# Mutating a nanobody against a beta-1,3-glucanase

The starting design was a nanobody whose CDR3 loop reached into an acidic, tryptophan-lined region of a Mycobacteriaceae beta-1,3-glucanase, with CDR1 and CDR2 covering the adjoining surface. All structures and outcomes here were computed, and none was tested experimentally.

Target: MSNHRTPIKNPVGFDRPQFFGQYRDSRQNVFLDGNSNLVLRATREGNRYFGGLVHGLWRGGIGTTWEARIKFNCLAPGMWPAWWLSNDDPGRSGEIDLIEWYGNGTWPSGTTVHANPDGTAFETCPIGVDGGWHNWRVTWNPSGMYFWLDYADGIEPYFSVPATGIEDLNEPIREWPFNDPGYTVFPVLNLAVGGSGGGDPATGSYPQEMLVDWVRVF

Starting design: EVQLVESGGGLVQPGGSLRLSCAASGSIRRFFITAWYRQAPGKGRELVAGILGHRFTFYADSVKGRFTISRDNAKNTLYLQMNSLRPEDTAVYYCAFFKKRRRDFPFEEYWGQGTLVTVSS

Co-folded model of the target and the binder:
Amino acid sequence: MSNHRTPIKNPVGFDRPQFFGQYRDSRQNVFLDGNSNLVLRATREGNRYFGGLVHGLWRGGIGTTWEARIKFNCLAPGMWPAWWLSNDDPGRSGEIDLIEWYGNGTWPSGTTVHANPDGTAFETCPIGVDGGWHNWRVTWNPSGMYFWLDYADGIEPYFSVPATGIEDLNEPIREWPFNDPGYTVFPVLNLAVGGSGGGDPATGSYPQEMLVDWVRVF
Amino acid sequence: EVQLVESGGGLVQPGGSLRLSCAASGSIRRFFITAWYRQAPGKGRELVAGILGHRFTFYADSVKGRFTISRDNAKNTLYLQMNSLRPEDTAVYYCAFFKKRRRDFPFEEYWGQGTLVTVSS
């Protein structure tokens, strides 16, 4: 069992030139508000930029549904918020990005599934993000992965990826982990600042906030 | 590693057309974003058009309806068809490919050397 402590600090892996900013261990950047929301807050101090990131402790594989209720009060230049599922297996580094929004001003927000070895196998679906409260869900079962915005009975998923993988994109796919019963993921929520997805953080206004009401796995 | 070589730039009158090509030395199917950027004299580099994944095109507002991005995966080539050209389209045009490895790592960025487009009477 991998034990992820929810970091409120900048992990070393996110403090890279392409991101322009850092996640830091500060209640200014990760905290609970008085309304039971998790808040990830981007801040600026002079020429330095800081974001928030939390990891969940739960692991799940085939047969799970992951859902989070999120308000993106951060759709501004420099911001790169995300709700996604990561794993601890460096040899089979798959990733399920339920939603990413890009503050570089031009790249469409969307849902993406990435597979190893270098993220070179992927399938993506653009989907818009507004600043309201919304539920972002993926159901992962033996037939594939199915994605909903604001799930209700009878609503069709806006995007799906079959269990057989992404064969048309598979040069050079060596491994598709999402049909392996032993493969598991864990939840990540972050508000990154800068980088290729965020763009120039100096053009933004601060603070910016990503609010999370709840995260569920079932 | 992928090397990118642009071609098709030149001098054209306002209202004219040009087609830019970006030849890649390897498979372009692996890239999350394949795009054209431009940089006018004294300005920053800006996106012109891109393809997200394999089929989802997107455009800067200033070029919508006039420019069309496309690619040929068999030839590993990205294209930009530029119609109804205006003097403000004058810039060096770069192709750029972005390969995503993991969400928590930076994109790998690959850039061409650029091709000059001059729109002038």

Numbered sequentially along each chain, binder Ile33, Tyr37, Phe58, Phe98 and Phe107 surrounded target Trp107. Binder Lys100 formed salt bridges with target Asp97 and Glu100, while binder Arg103 extended toward target Trp80 and Trp84.

## Ile33 to Val and Phe58 to Met

Changing Ile33 to Val in CDR1 and Phe58 to Met in CDR2 was predicted to be deleterious. Valine still touched target Trp107. So did methionine, but it lost the ring's contacts with target Thr106 and Pro108. That narrower coverage may explain the result, although the mutations were not separated here.

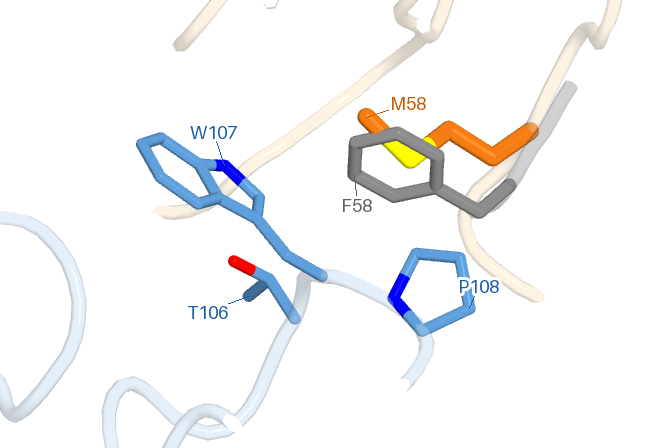
Phe58 to Met beside target Thr106, Trp107 and Pro108, with the old side chain gray, the new one orange and target residues blue. Here and below, any dashes link polar atoms that lie close in one sampled model; the text counts only contacts that most of the models share.

## Ser27 to Asn and Phe58 to Ile

The variant combining Ser27 to Asn with Phe58 to Ile came out far behind the start in the prediction. Position 27, in CDR1, lost its hydrogen bond to target Glu171 and only grazed Thr120. Isoleucine retained just Pro108 of the target loop. Either loss could have contributed.

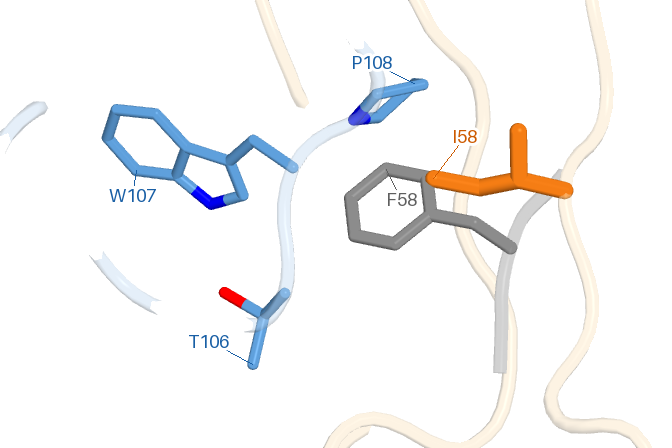
Phe58 to Ile beside target Thr106, Trp107 and Pro108.

## Phe107 to Tyr

Phe107 to Tyr, in CDR3, was predicted to be neutral, so the starting design remained the current lead. Both rings lay against target Trp80, Trp107 and Ser196, and a new hydrogen bond from the binder backbone to Ser196 brought no evident advantage.

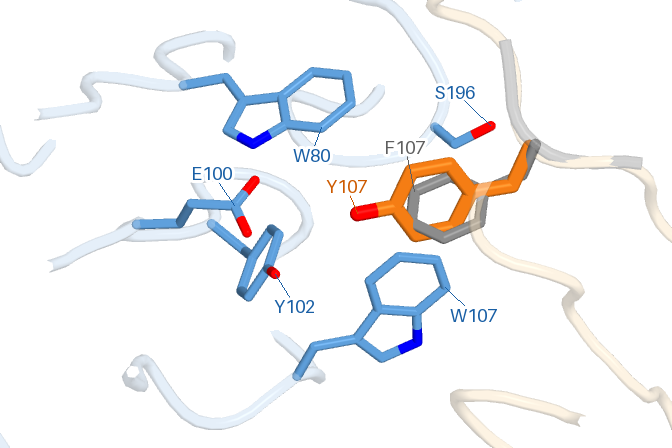
Phe107 to Tyr among target Trp80, Trp107 and Ser196.

## Arg103 to Gly

Predicted affinity increased with Arg103 to Gly in CDR3, and this variant became the current lead. Arginine had contacted target Trp80, Ala82 and Trp84 and formed a salt bridge with Glu100. Glycine kept only the backbone hydrogen bond to target Glu95. The nanobody shifted, bringing its Phe98 against target Ser196 and its Asp104 against target Tyr23 and Leu53, although its Lys100 lost the bridge to Asp97. Removing a bulky side chain may have let the loop settle more comfortably.

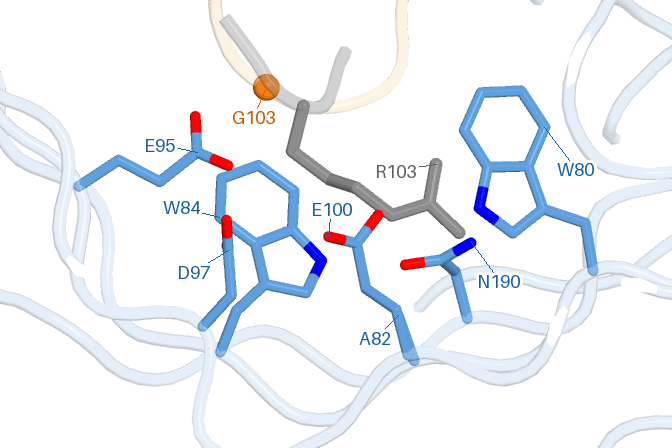
Arg103 to Gly among target Trp80, Trp84, Glu95 and Glu100.

## Phe32 to Leu

Phe32 to Leu, in CDR1, left predicted affinity about level with the current lead. The ring had touched target Tyr102 and Thr112, whereas leucine met Phe122 and Thr124, apparently an even exchange of packing partners.

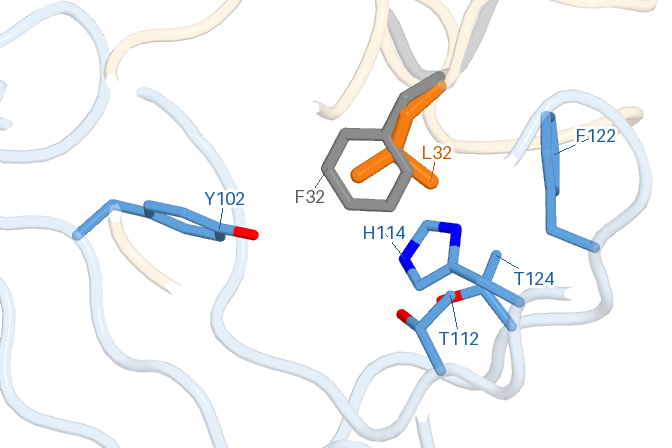
Phe32 to Leu near target Tyr102, Thr112, Phe122 and Thr124.

## Leu52 to Phe and Phe58 to Trp

The modelled interface deteriorated sharply when Leu52 to Phe accompanied Phe58 to Trp in CDR2. Position 52 lost target Pro126, and tryptophan made no stable contact where phenylalanine had covered target Thr106 through Pro108. The binder moved, and its Gly103 lost the hydrogen bond to target Glu95.

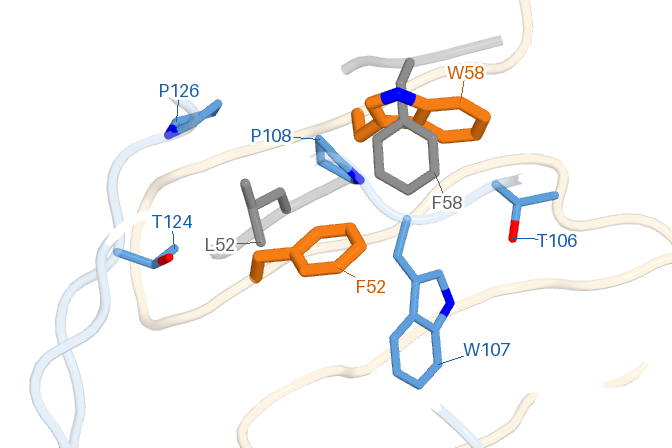
Leu52 to Phe and Phe58 to Trp near target Trp107, Pro108, Thr124 and Pro126.

## Leu52 to Phe

Alone, Leu52 to Phe was predicted to be neutral and was not retained. The ring preserved leucine's contacts with target Pro108, Thr124 and Pro126 and added Gly110. The preceding setback therefore probably arose from the tryptophan, alone or crowded by the other enlarged side chain.

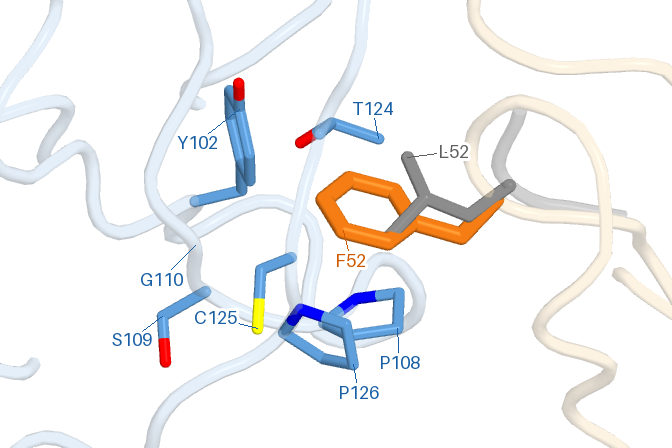
Leu52 to Phe beside target Pro108, Gly110, Thr124 and Pro126.

## Phe98 to Asn

With Phe98 to Asn in CDR3, the nanobody was predicted to bind more weakly. The smaller, polar side chain kept target Trp107 but lost Ser196. As the binder shifted, its Tyr37 and Phe58 also lost their interactions with Trp107, suggesting that the ring had helped position them.

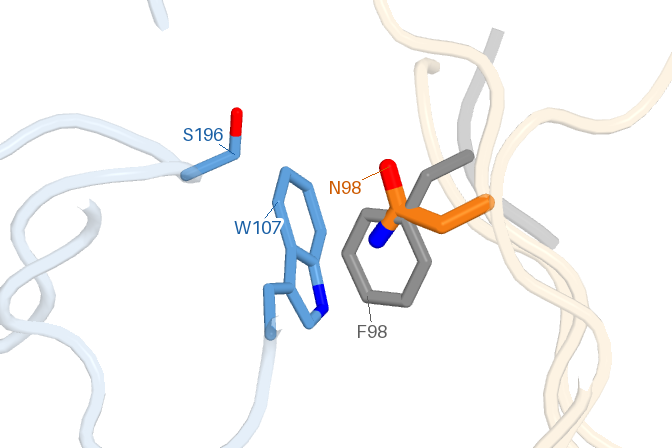
Phe98 to Asn beside target Trp107 and Ser196.

## Ile33 to Leu

Ile33 to Leu made little difference to the prediction, and the current lead stood. Either isomer rested against target Trp107. The binder shifted, and its Lys100 traded a salt bridge with target Glu95 for one with Asp97, so gains and losses may have balanced.

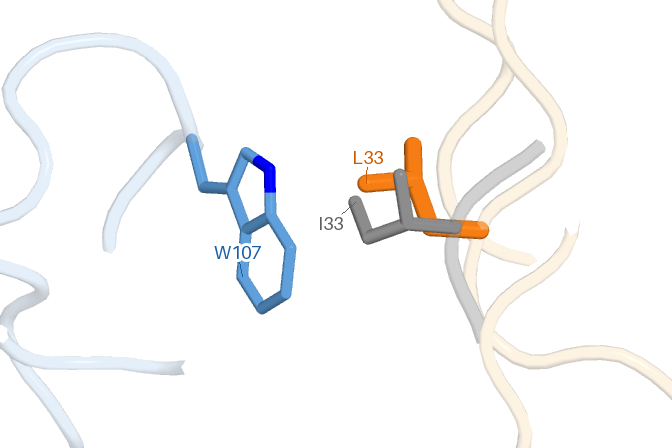
Ile33 to Leu beside target Trp107.

## Ile33 to Trp and Arg102 to Ser

Predicted affinity decreased steeply with Ile33 to Trp plus Arg102 to Ser. Tryptophan spread across target Thr106, Trp107 and Pro108, while binder Tyr37 and Phe58 lost their hold on Trp107, possibly through crowding. In CDR3, serine touched target Glu95 but lacked arginine's hydrogen bond to the Asn87 backbone. Neither mutation was tested alone.

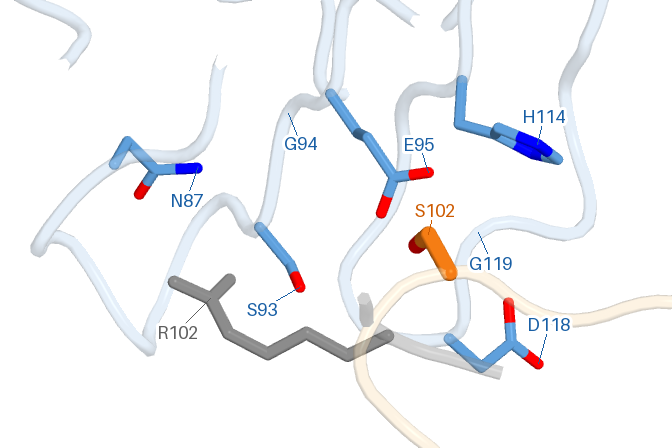
Arg102 to Ser near target Asn87 and Glu95.

## Asp104 to Asn

The Asp104 to Asn variant finished level in the prediction and was not carried forward. This CDR3 residue gained a hydrogen bond to target Tyr23 and exchanged contact with Leu53 for Trp84. Its negative charge thus seemed dispensable.

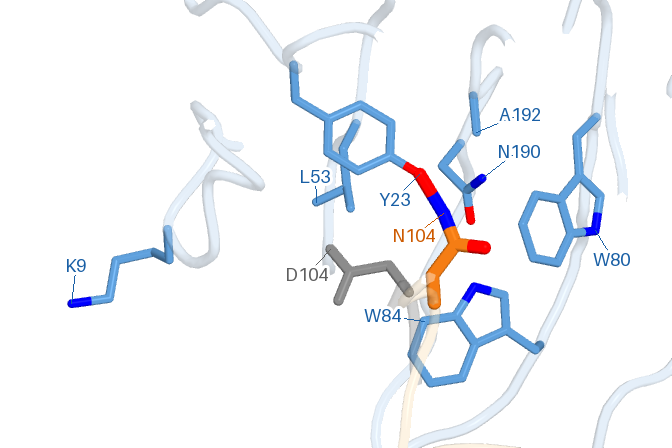
Asp104 to Asn among target Tyr23, Leu53 and Trp84.

## Ile33 to Val and Gly103 to Thr

Together, Ile33 to Val and Gly103 to Thr were predicted to be beneficial, and both entered the current lead. Valine preserved the contact with target Trp107. Threonine kept glycine's backbone hydrogen bond, nestled against target Trp84 and Glu100, and added hydrogen bonds to Glu95 and Asp97. Binder Lys100 also regained its bridge to Asp97. A compact side chain with a hydroxyl plausibly suited this acidic pocket, though no variant isolated its contribution.

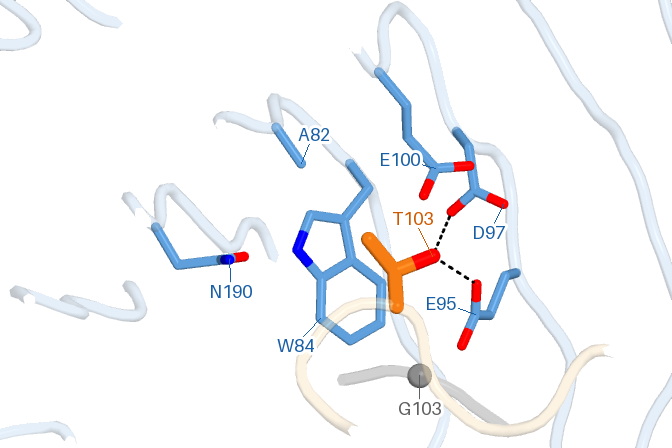
Gly103 to Thr among target Trp84, Glu95, Asp97 and Glu100.

## Phe32 to Tyr

Against the updated lead, Phe32 to Tyr was predicted to be neutral and was not kept. Tyrosine retained target Tyr102 and Thr112 and formed a hydrogen bond to the former, perhaps offsetting its lost contact with Thr124.

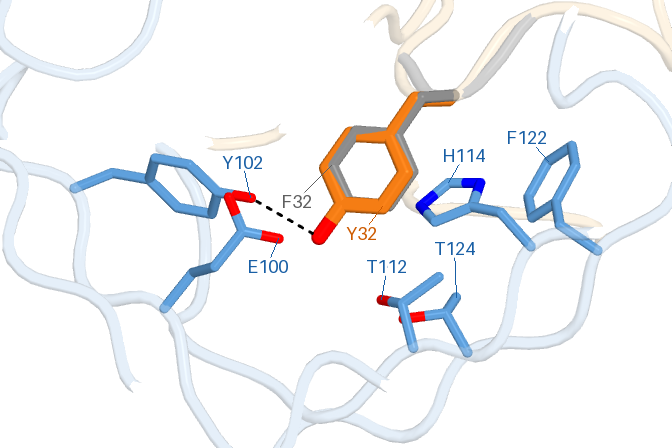
Phe32 to Tyr near target Tyr102, Thr112 and Thr124.

## Leu52 to Gly and Phe107 to Asn

The variant carrying Leu52 to Gly and Phe107 to Asn was predicted to bind far more weakly. Glycine gave up target Pro108, Thr124 and Pro126. Asparagine merely brushed target Ser196, abandoning Trp80, Tyr102 and Trp107, and the binder shifted. Losing hydrophobic packing was the likely cause, but each site's share remained unknown.

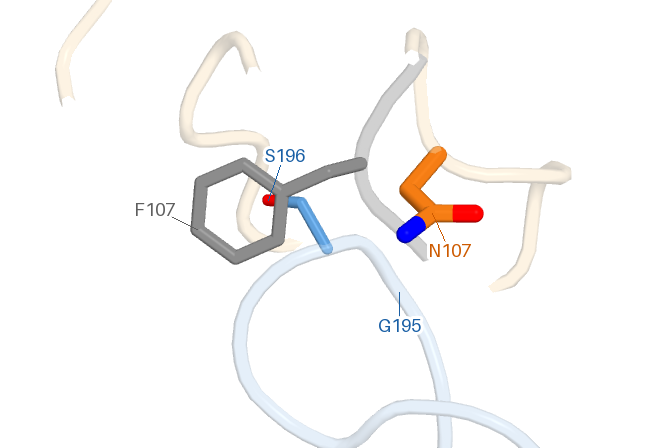
Phe107 to Asn near target Gly195 and Ser196, with the old binder superimposed on the new pose.

## Lys99 to Asn and Pro106 to Phe

Lys99 to Asn with Pro106 to Phe, both in CDR3, came out far behind in the prediction. Asparagine lost lysine's hydrogen bond to the target Asp118 backbone, and phenylalanine met target Pro11 instead of Asp15 and Phe20. The binder moved, and its Thr103 lost its bonds to target Glu95. Proline's rigidity may have supported the loop, although either mutation could be responsible.

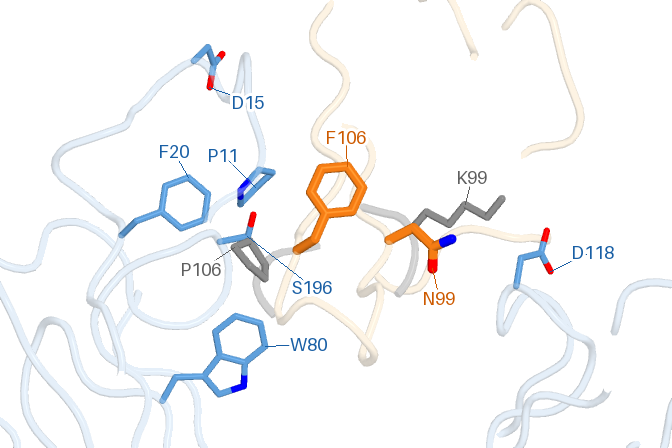
Lys99 to Asn and Pro106 to Phe near target Pro11, Asp15, Phe20 and Asp118.

## The final design: Ile33 to Val and Arg103 to Thr

The best design carried Ile33 to Val and, by way of glycine, Arg103 to Thr. It was predicted to bind far more tightly than the start, with a confidently modelled interface.

Final design: EVQLVESGGGLVQPGGSLRLSCAASGSIRRFFVTAWYRQAPGKGRELVAGILGHRFTFYADSVKGRFTISRDNAKNTLYLQMNSLRPEDTAVYYCAFFKKRRTDFPFEEYWGQGTLVTVSS

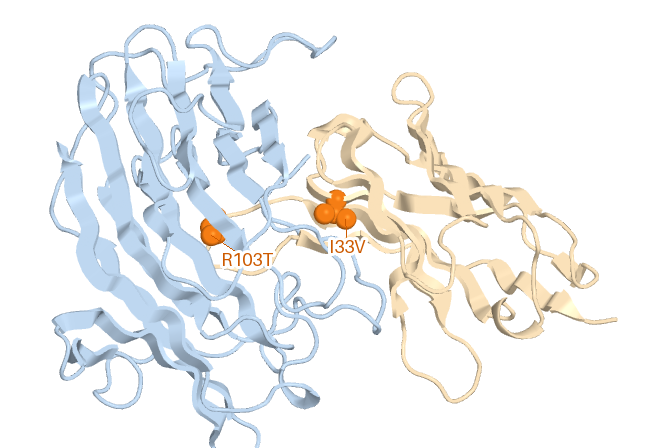
The final complex, with the target pale blue, the binder pale orange and side chains differing from the start as orange spheres.

The predictions favored surrounding target Trp107 with a modest aliphatic residue at binder position 33, a hydrogen-bonding Tyr37, phenylalanines at 58 and 98, and phenylalanine or tyrosine at 107. Binder positions 32 and 52 accepted either leucine or phenylalanine. Facing the target's acidic pocket, the favored arrangement paired a positive Lys100 with a small residue at 103, threonine in the best design.

The predictions disfavored asparagine at binder position 98. On the less certain evidence of paired mutations, they also argued against replacing binder Phe58, placing tryptophan at 33, stripping the hydrophobic side chains from 52 and 107, or changing Lys99 and Pro106 together.